User: The binder covers a patch of helix, strand and loop on a Bacillus two-component system response regulator.

Target: MNPNYPKIKRVMNIDRQIIDDDQEILNFFKKISNEISQARFDLITSKISDLISHLESTQEVDLVIIDVNMPQNNGFDVAEYINIHYPFTSIIFMSYLPDYALDGYKYYPMDFMVKPVNLLRLKSTVSLVNNHKSRRKKKISISSNGKIHLIDIESILYIEKVGRKSCINLENGRIIECNQGLTILEEMLKDSNFFRSHQSFLVPLDKIEEVIQDTYMKSYNLKIKDCPKTINVSRSKYRELKEQLTFIF

Starting minibinder: KEIKFNFFGKRFEFKVDEKTKEELKEIVKEMIERFERKSGFDEYDYRRLRYLVRVISIFSGFDFEDFL

Co-folded model of the target and the binder:
Amino acid sequence: MNPNYPKIKRVMNIDRQIIDDDQEILNFFKKISNEISQARFDLITSKISDLISHLESTQEVDLVIIDVNMPQNNGFDVAEYINIHYPFTSIIFMSYLPDYALDGYKYYPMDFMVKPVNLLRLKSTVSLVNNHKSRRKKKISISSNGKIHLIDIESILYIEKVGRKSCINLENGRIIECNQGLTILEEMLKDSNFFRSHQSFLVPLDKIEEVIQDTYMKSYNLKIKDCPKTINVSRSKYRELKEQLTFIF
Amino acid sequence: KEIKFNFFGKRFEFKVDEKTKEELKEIVKEMIERFERKSGFDEYDYRRLRYLVRVISIFSGFDFEDFL
Repeated sequence: MNPNYPKIKRVMNIDRQIIDDDQEILNFFKKISNEISQARFDLITSKISDLISHLESTQEVDLVIIDVNMPQNNGFDVAEYINIHYPFTSIIFMSYLPDYALDGYKYYPMDFMVKPVNLLRLKSTVSLVNNHKSRRKKKISISSNGKIHLIDIESILYIEKVGRKSCINLENGRIIECNQGLTILEEMLKDSNFFRSHQSFLVPLDKIEEVIQDTYMKSYNLKIKDCPKTINVSRSKYRELKEQLTFIF
Repeated sequence: KEIKFNFFGKRFEFKVDEKTKEELKEIVKEMIERFERKSGFDEYDYRRLRYLVRVISIFSGFDFEDFL
């Protein structure tokens, strides 16, 4: 299974303050959408139904800016919906009333902006959202015994073929068995610097601490960081490993 | 009525009710305790701290975000 990382897209808040200058706020965001190169707004609306439909159709929304007080809906309810269904979407709250800032704390927002919106602050916060997306840890989804495991790729020490199953060995000592062979797992991990050292082993290159050579037996083994098990390297794979270590180390 | 609040040796004055003041004080206390006990600080801890500093800045009218 290949994780499908969506392309970066921008979604506007629902900026419908019930009583006041909603068109002025909407026009402001339309104008700055042309001026902020990293935060073009794909949806600028006064209706929550438009936002929900957009979220459901794309599932690639990075940021939602939410007016806390809307005539038909509480903006915090929208934030809760997003946190439950779209946990990677960042939230910025907006209000004329600064008193709502503390109420927003429990919804894990990136920021609270008091209207009228300060452009420099908006640009800064949008930059943070973009930076957080680029630093998000990669995960792999593994189905095992009718359960789905979301595994942090950085937590994998090595993967070993045992009989018909692949055993994913994690830093915390946990082992996840799955029915997918190492060739399939290698493809799933192709962008994560894993190396097929042996027909029975798949190893993250950045976890290799030492290459142990037995010149007498003409064999090679890898010592993995914080792991007592040594990992075999087939003779045919040793040359390829040396080349990759030269580029990584 | 303004309610006084101390955070990292800085004095803040808020126009909030007593319930809100007590809630903010408890959140600040919890955050300080997490900093003192945690060996690692994840992305959500940083987000919560930054937002708490934002709340304090909004309520006090003084920008404390440069201190973090």

What lies against that patch?

Advisor: Mainly the binder's second helix, facing target residues from P98 to F112 and reaching R121 and L128. All structures and outcomes here are computed, not measured, with each effect drawn from comparing predicted interfaces.

User: Does the binder substitution R50E bind more or less avidly than the start?

Advisor: Far less avidly, by prediction. Binder R50 rests against target L128, while the glutamate candidate has no reliable placement. A negative charge near target D111 may be unwelcome.

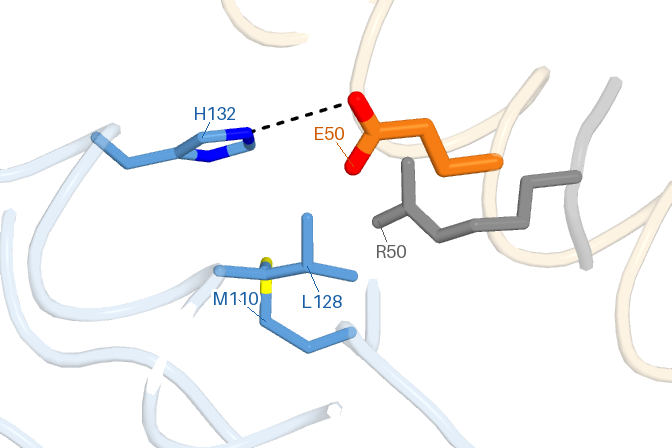
R50E near target M110, L128 and H132, with the old side chain gray, the new orange and target residues blue. These views use one predicted model apiece and draw its polar contacts as dashes; the description keeps to bonds found in a majority of the models.

User: Assuming R50F were built, would it beat the running best?

Advisor: Probably not; they are predicted to be even. The binder shifts, and F50 trades target L128 for light contact with M110, D111 and R121. A positive charge seems dispensable here.

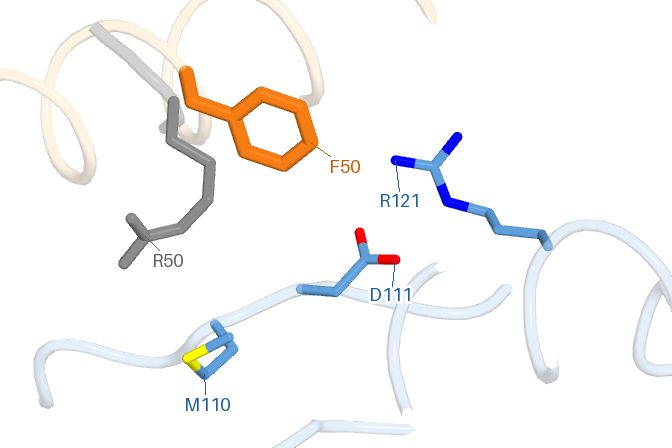
R50F near target M110, D111 and R121, with the old binder overlaid on the new pose.

User: Could R54W give a tighter hold?

Advisor: No, the predicted hold is far looser. Binder R54, in the second helix, forms a salt bridge with target D111 and a hydrogen bond to the F112 backbone, despite positive R121 nearby. Bulky tryptophan cannot make that bridge, and its candidate finds no dependable pose.

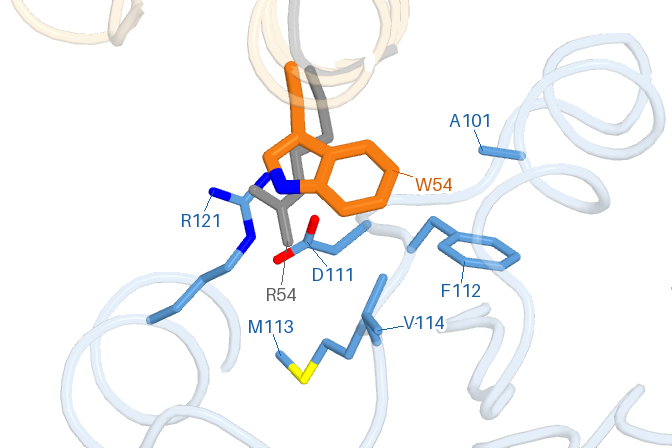
R54W near target D111, F112 and R121.

User: Can R47Q out-bind the running best?

Advisor: No, it ties in the prediction. Binder R47 lies against target P109 and M110. In a shifted pose, glutamine keeps M110 and hydrogen-bonds to the Y108 backbone, apparently an even exchange.

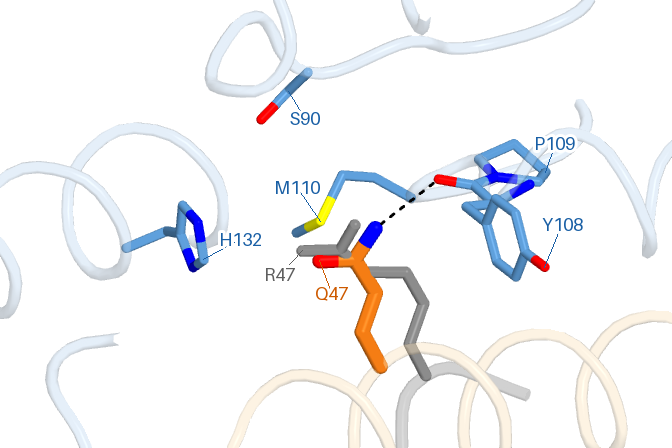
R47Q near target Y108, P109 and M110.

User: R48Q: keep or toss?

Advisor: Keep; predicted binding improves, making this the running best. Like arginine, binder Q48 sits against target Y105 and Y108, but its amide adds a hydrogen bond to the Y105 backbone, a plausible source of the gain. The binder also shifts: L24, I27 and R50 lose contacts, while K1, I3 and F5 reach target D99, L102 and Y105, respectively.

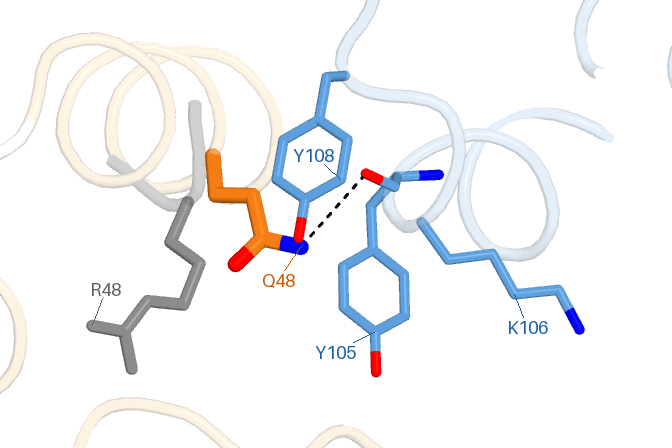
R48Q near target Y105, K106 and Y108, with the old binder overlaid on the new pose.

User: Does R54Q bind more or less avidly than the running best?

Advisor: Less avidly, the prediction says. Glutamine still touches target R121 but gives up the bonds to D111 and F112, seemingly without enough in return.

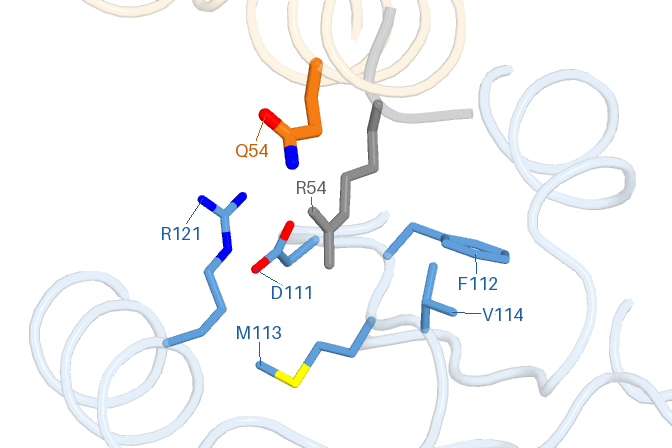
R54Q near target D111, F112 and R121.

User: Would K4F, if built, beat the running best?

Advisor: Probably not; the two are modelled as even. Either side chain on the binder's first strand only grazes target L102. Neighboring F5 gains contact with L102, to no evident benefit.

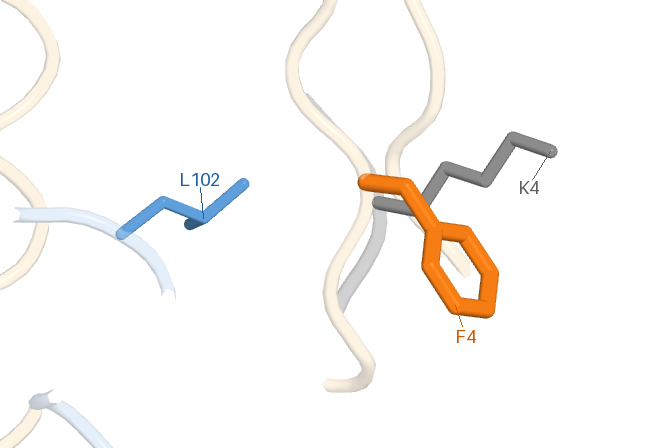
K4F beside target L102.

User: Could F5Y, N6Q and Q48W together tighten the hold?

Advisor: No, a far looser hold is expected, and the placement is uncertain. All three original binder residues touch target Y105, N6 only lightly. Replacing the bonding amide of Q48 with a large ring may hurt, but the substitutions cannot be separated.

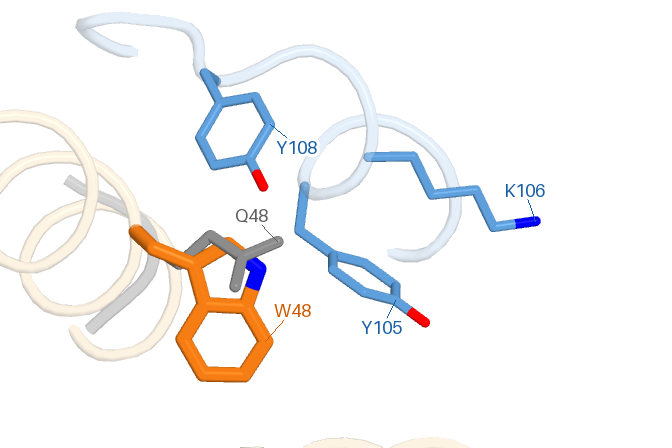
Q48W near target Y105, K106 and Y108.

User: Can V55P out-bind the running best?

Advisor: No, it is predicted to fall short. Binder V55 nestles against target A101 and L102, whereas proline meets Y105 in a different pose. Proline lacks a backbone NH and probably distorts the second helix.

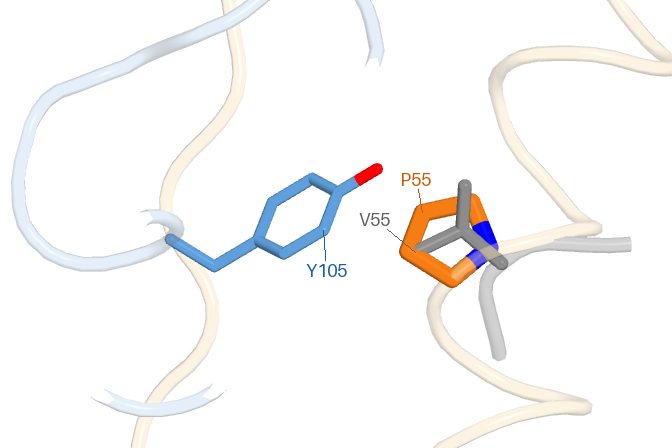
V55P beside target Y105, with the old binder overlaid on the new pose.

User: Y46L with E65D: keep or toss?

Advisor: Toss; computed binding worsens. Binder Y46 hydrogen-bonds to the backbone of target T246 and contacts F249, while leucine, with no hydroxyl, just brushes L245 and F249. In the binder's loop, D65 preserves the salt bridge to target R121. The pose shifts, costing binder K1, I3 and F5 their contacts, and either substitution could be responsible.

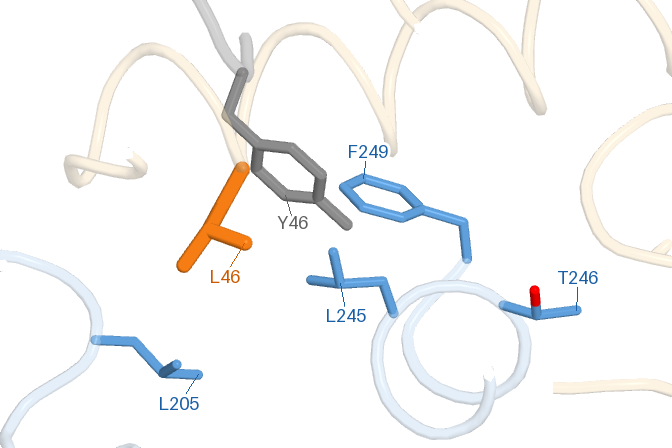
Y46L near target L245, T246 and F249.

User: Is S39T with R50E more or less avid than the running best?

Advisor: Far less, as modelled. Position 39, in the binder's first helix, has no lasting contact either way. E50 loses arginine's light touches on target M110, L128 and F249, and binder Q48 loses its hydrogen bond as the pose moves. Given its earlier result alone, R50E is the likelier cause.

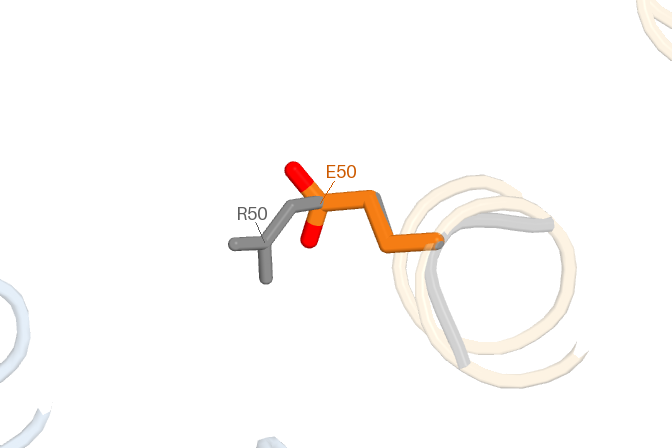
R50E, with the old binder overlaid on the new pose and no target residue close enough to draw.

User: Assuming R54K were built, would it beat the running best?

Advisor: Probably not; it is expected to fall short. Lysine keeps a positive charge beside target R121 but misses the bonds to D111 and F112. Charge alone apparently cannot replace arginine's reach and forked tip.

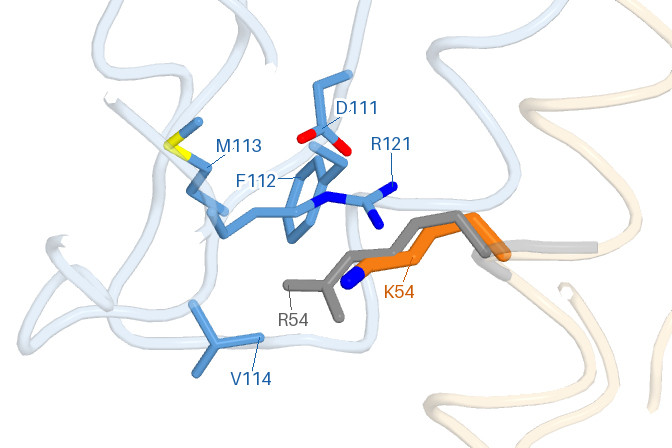
R54K near target D111, F112 and R121.

User: Could Y44R with R47I give a tighter hold?

Advisor: Yes, a tighter predicted hold, and this becomes the running best. Binder position 44 stays against target Y108 but loses its hydrogen bond to the P87 backbone. I47 keeps target M110 and adds Y108. Isoleucine plausibly suits those greasy side chains, though neither substitution is tested alone.

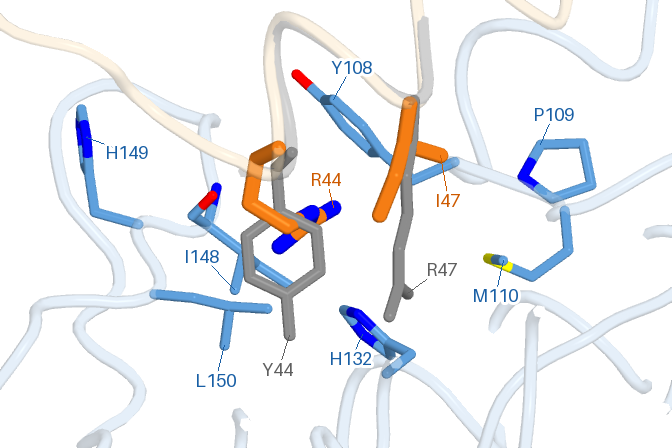
Y44R and R47I near target Y108, M110 and I148, with the old binder overlaid on the new pose.

User: Can K29D out-bind the running best?

Advisor: No, the prediction is a tie. Neither side chain at this first-helix position stays in touch with the target, which probably explains why reversing the charge matters so little.

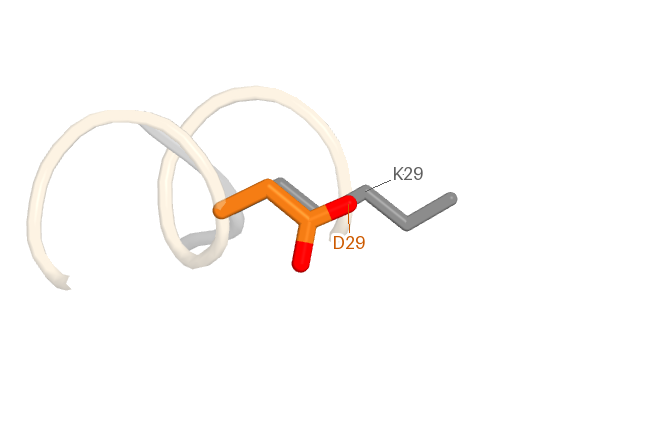
K29D, with no target residue close enough to draw.

User: I27L, R54M and I58L together: keep or toss?

Advisor: Keep; modelled binding improves, so this is the running best. Binder position 27 makes no persistent contact either way. M54 gives up arginine's bonds but settles against target F112, while L58 only skims P98, F112 and V114, which isoleucine meets more fully, along with A101. Binder F41 and D42 gain contacts with target N172 and H149, respectively. Flexible, nonpolar methionine may suit F112 while removing repulsion from R121, but the credit belongs to the trio.

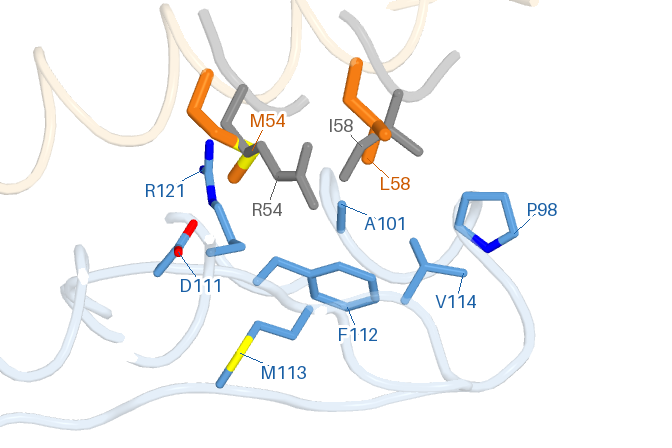
R54M and I58L near target P98, D111, F112 and R121.

User: Does E2Q with Q48K bind more or less avidly?

Advisor: Far less avidly than the running best, by computation. Binder position 2 grazes target L102 either way. K48 stays against target Y105 and Y108 but, like the original arginine, lacks the backbone hydrogen bond. The pose shifts, and binder N6 loses its own bond to Y105. This fits a preference for glutamine, though E2Q may contribute.

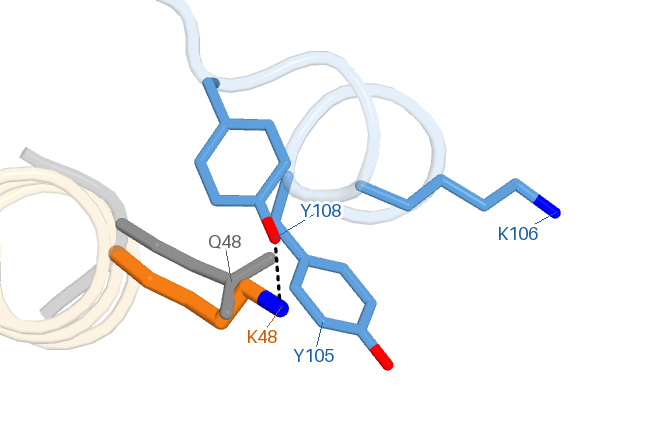
Q48K near target Y105, K106 and Y108.

User: Would a candidate with I47L, L52E and L58V beat the running best?

Advisor: Probably not; it is predicted to fall far short, with no trustworthy pose. Binder I47 contacts target Y108 and M110, L52 leans on Y105, and L58 is loosely engaged. Putting a charge against Y105's ring is a plausible cost, but L52E is not isolated.

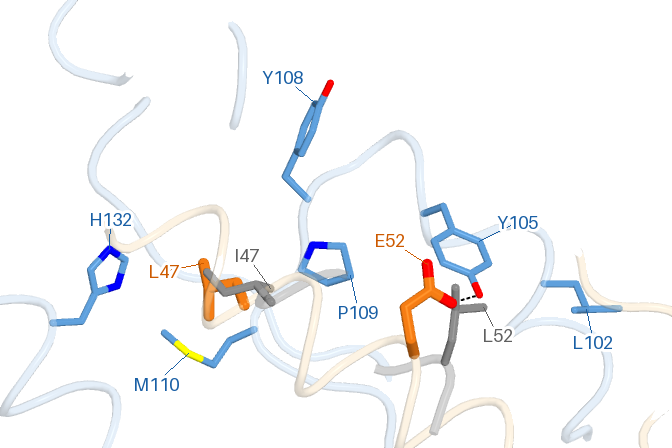
I47L and L52E near target Y105, Y108 and M110.

User: Which design is best overall?

Advisor: The one carrying I27L, Y44R, R47I, R48Q, R54M and I58L. Its predicted binding is far better than the start's, and its interface is modelled with confidence.

Final sequence: KEIKFNFFGKRFEFKVDEKTKEELKELVKEMIERFERKSGFDERDYIQLRYLVMVISLFSGFDFEDFL

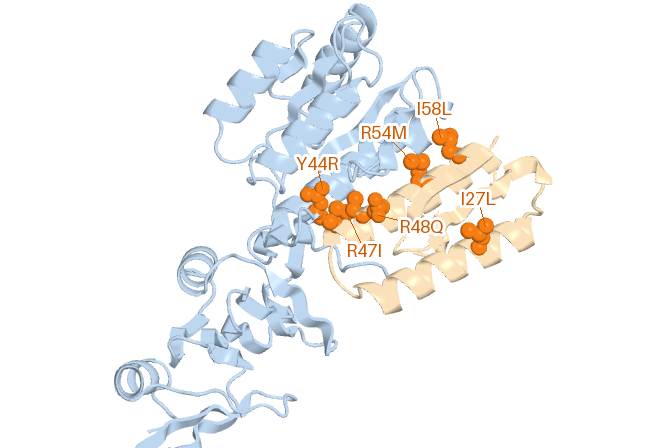
The final complex, target pale blue and binder pale orange, with side chains that differ from the start as orange spheres.

User: What does this target want from a binder?

Advisor: The predictions favor nonpolar cover for target A101, L102, Y105, Y108, M110 and F112, supplied by binder I3, F5, I47, Y51, L52, M54, V55 and F59. They also favor hydrogen bonds to the target's backbone, best supported for Q48 to Y105 and also seen from Y51 to A101. At the edges, binder E43, D45 and E65 form salt bridges with target K139, K147 and R121, respectively, though their individual worth is untested.

At binder position 54, the predictions favor arginine, or methionine with its accompanying substitutions, over lysine, glutamine or tryptophan. Positions 4 and 29 tolerate the changes tried. The predictions argue against glutamate at 50, proline at 55 and, less certainly, charge at 52 or replacing glutamine at 48.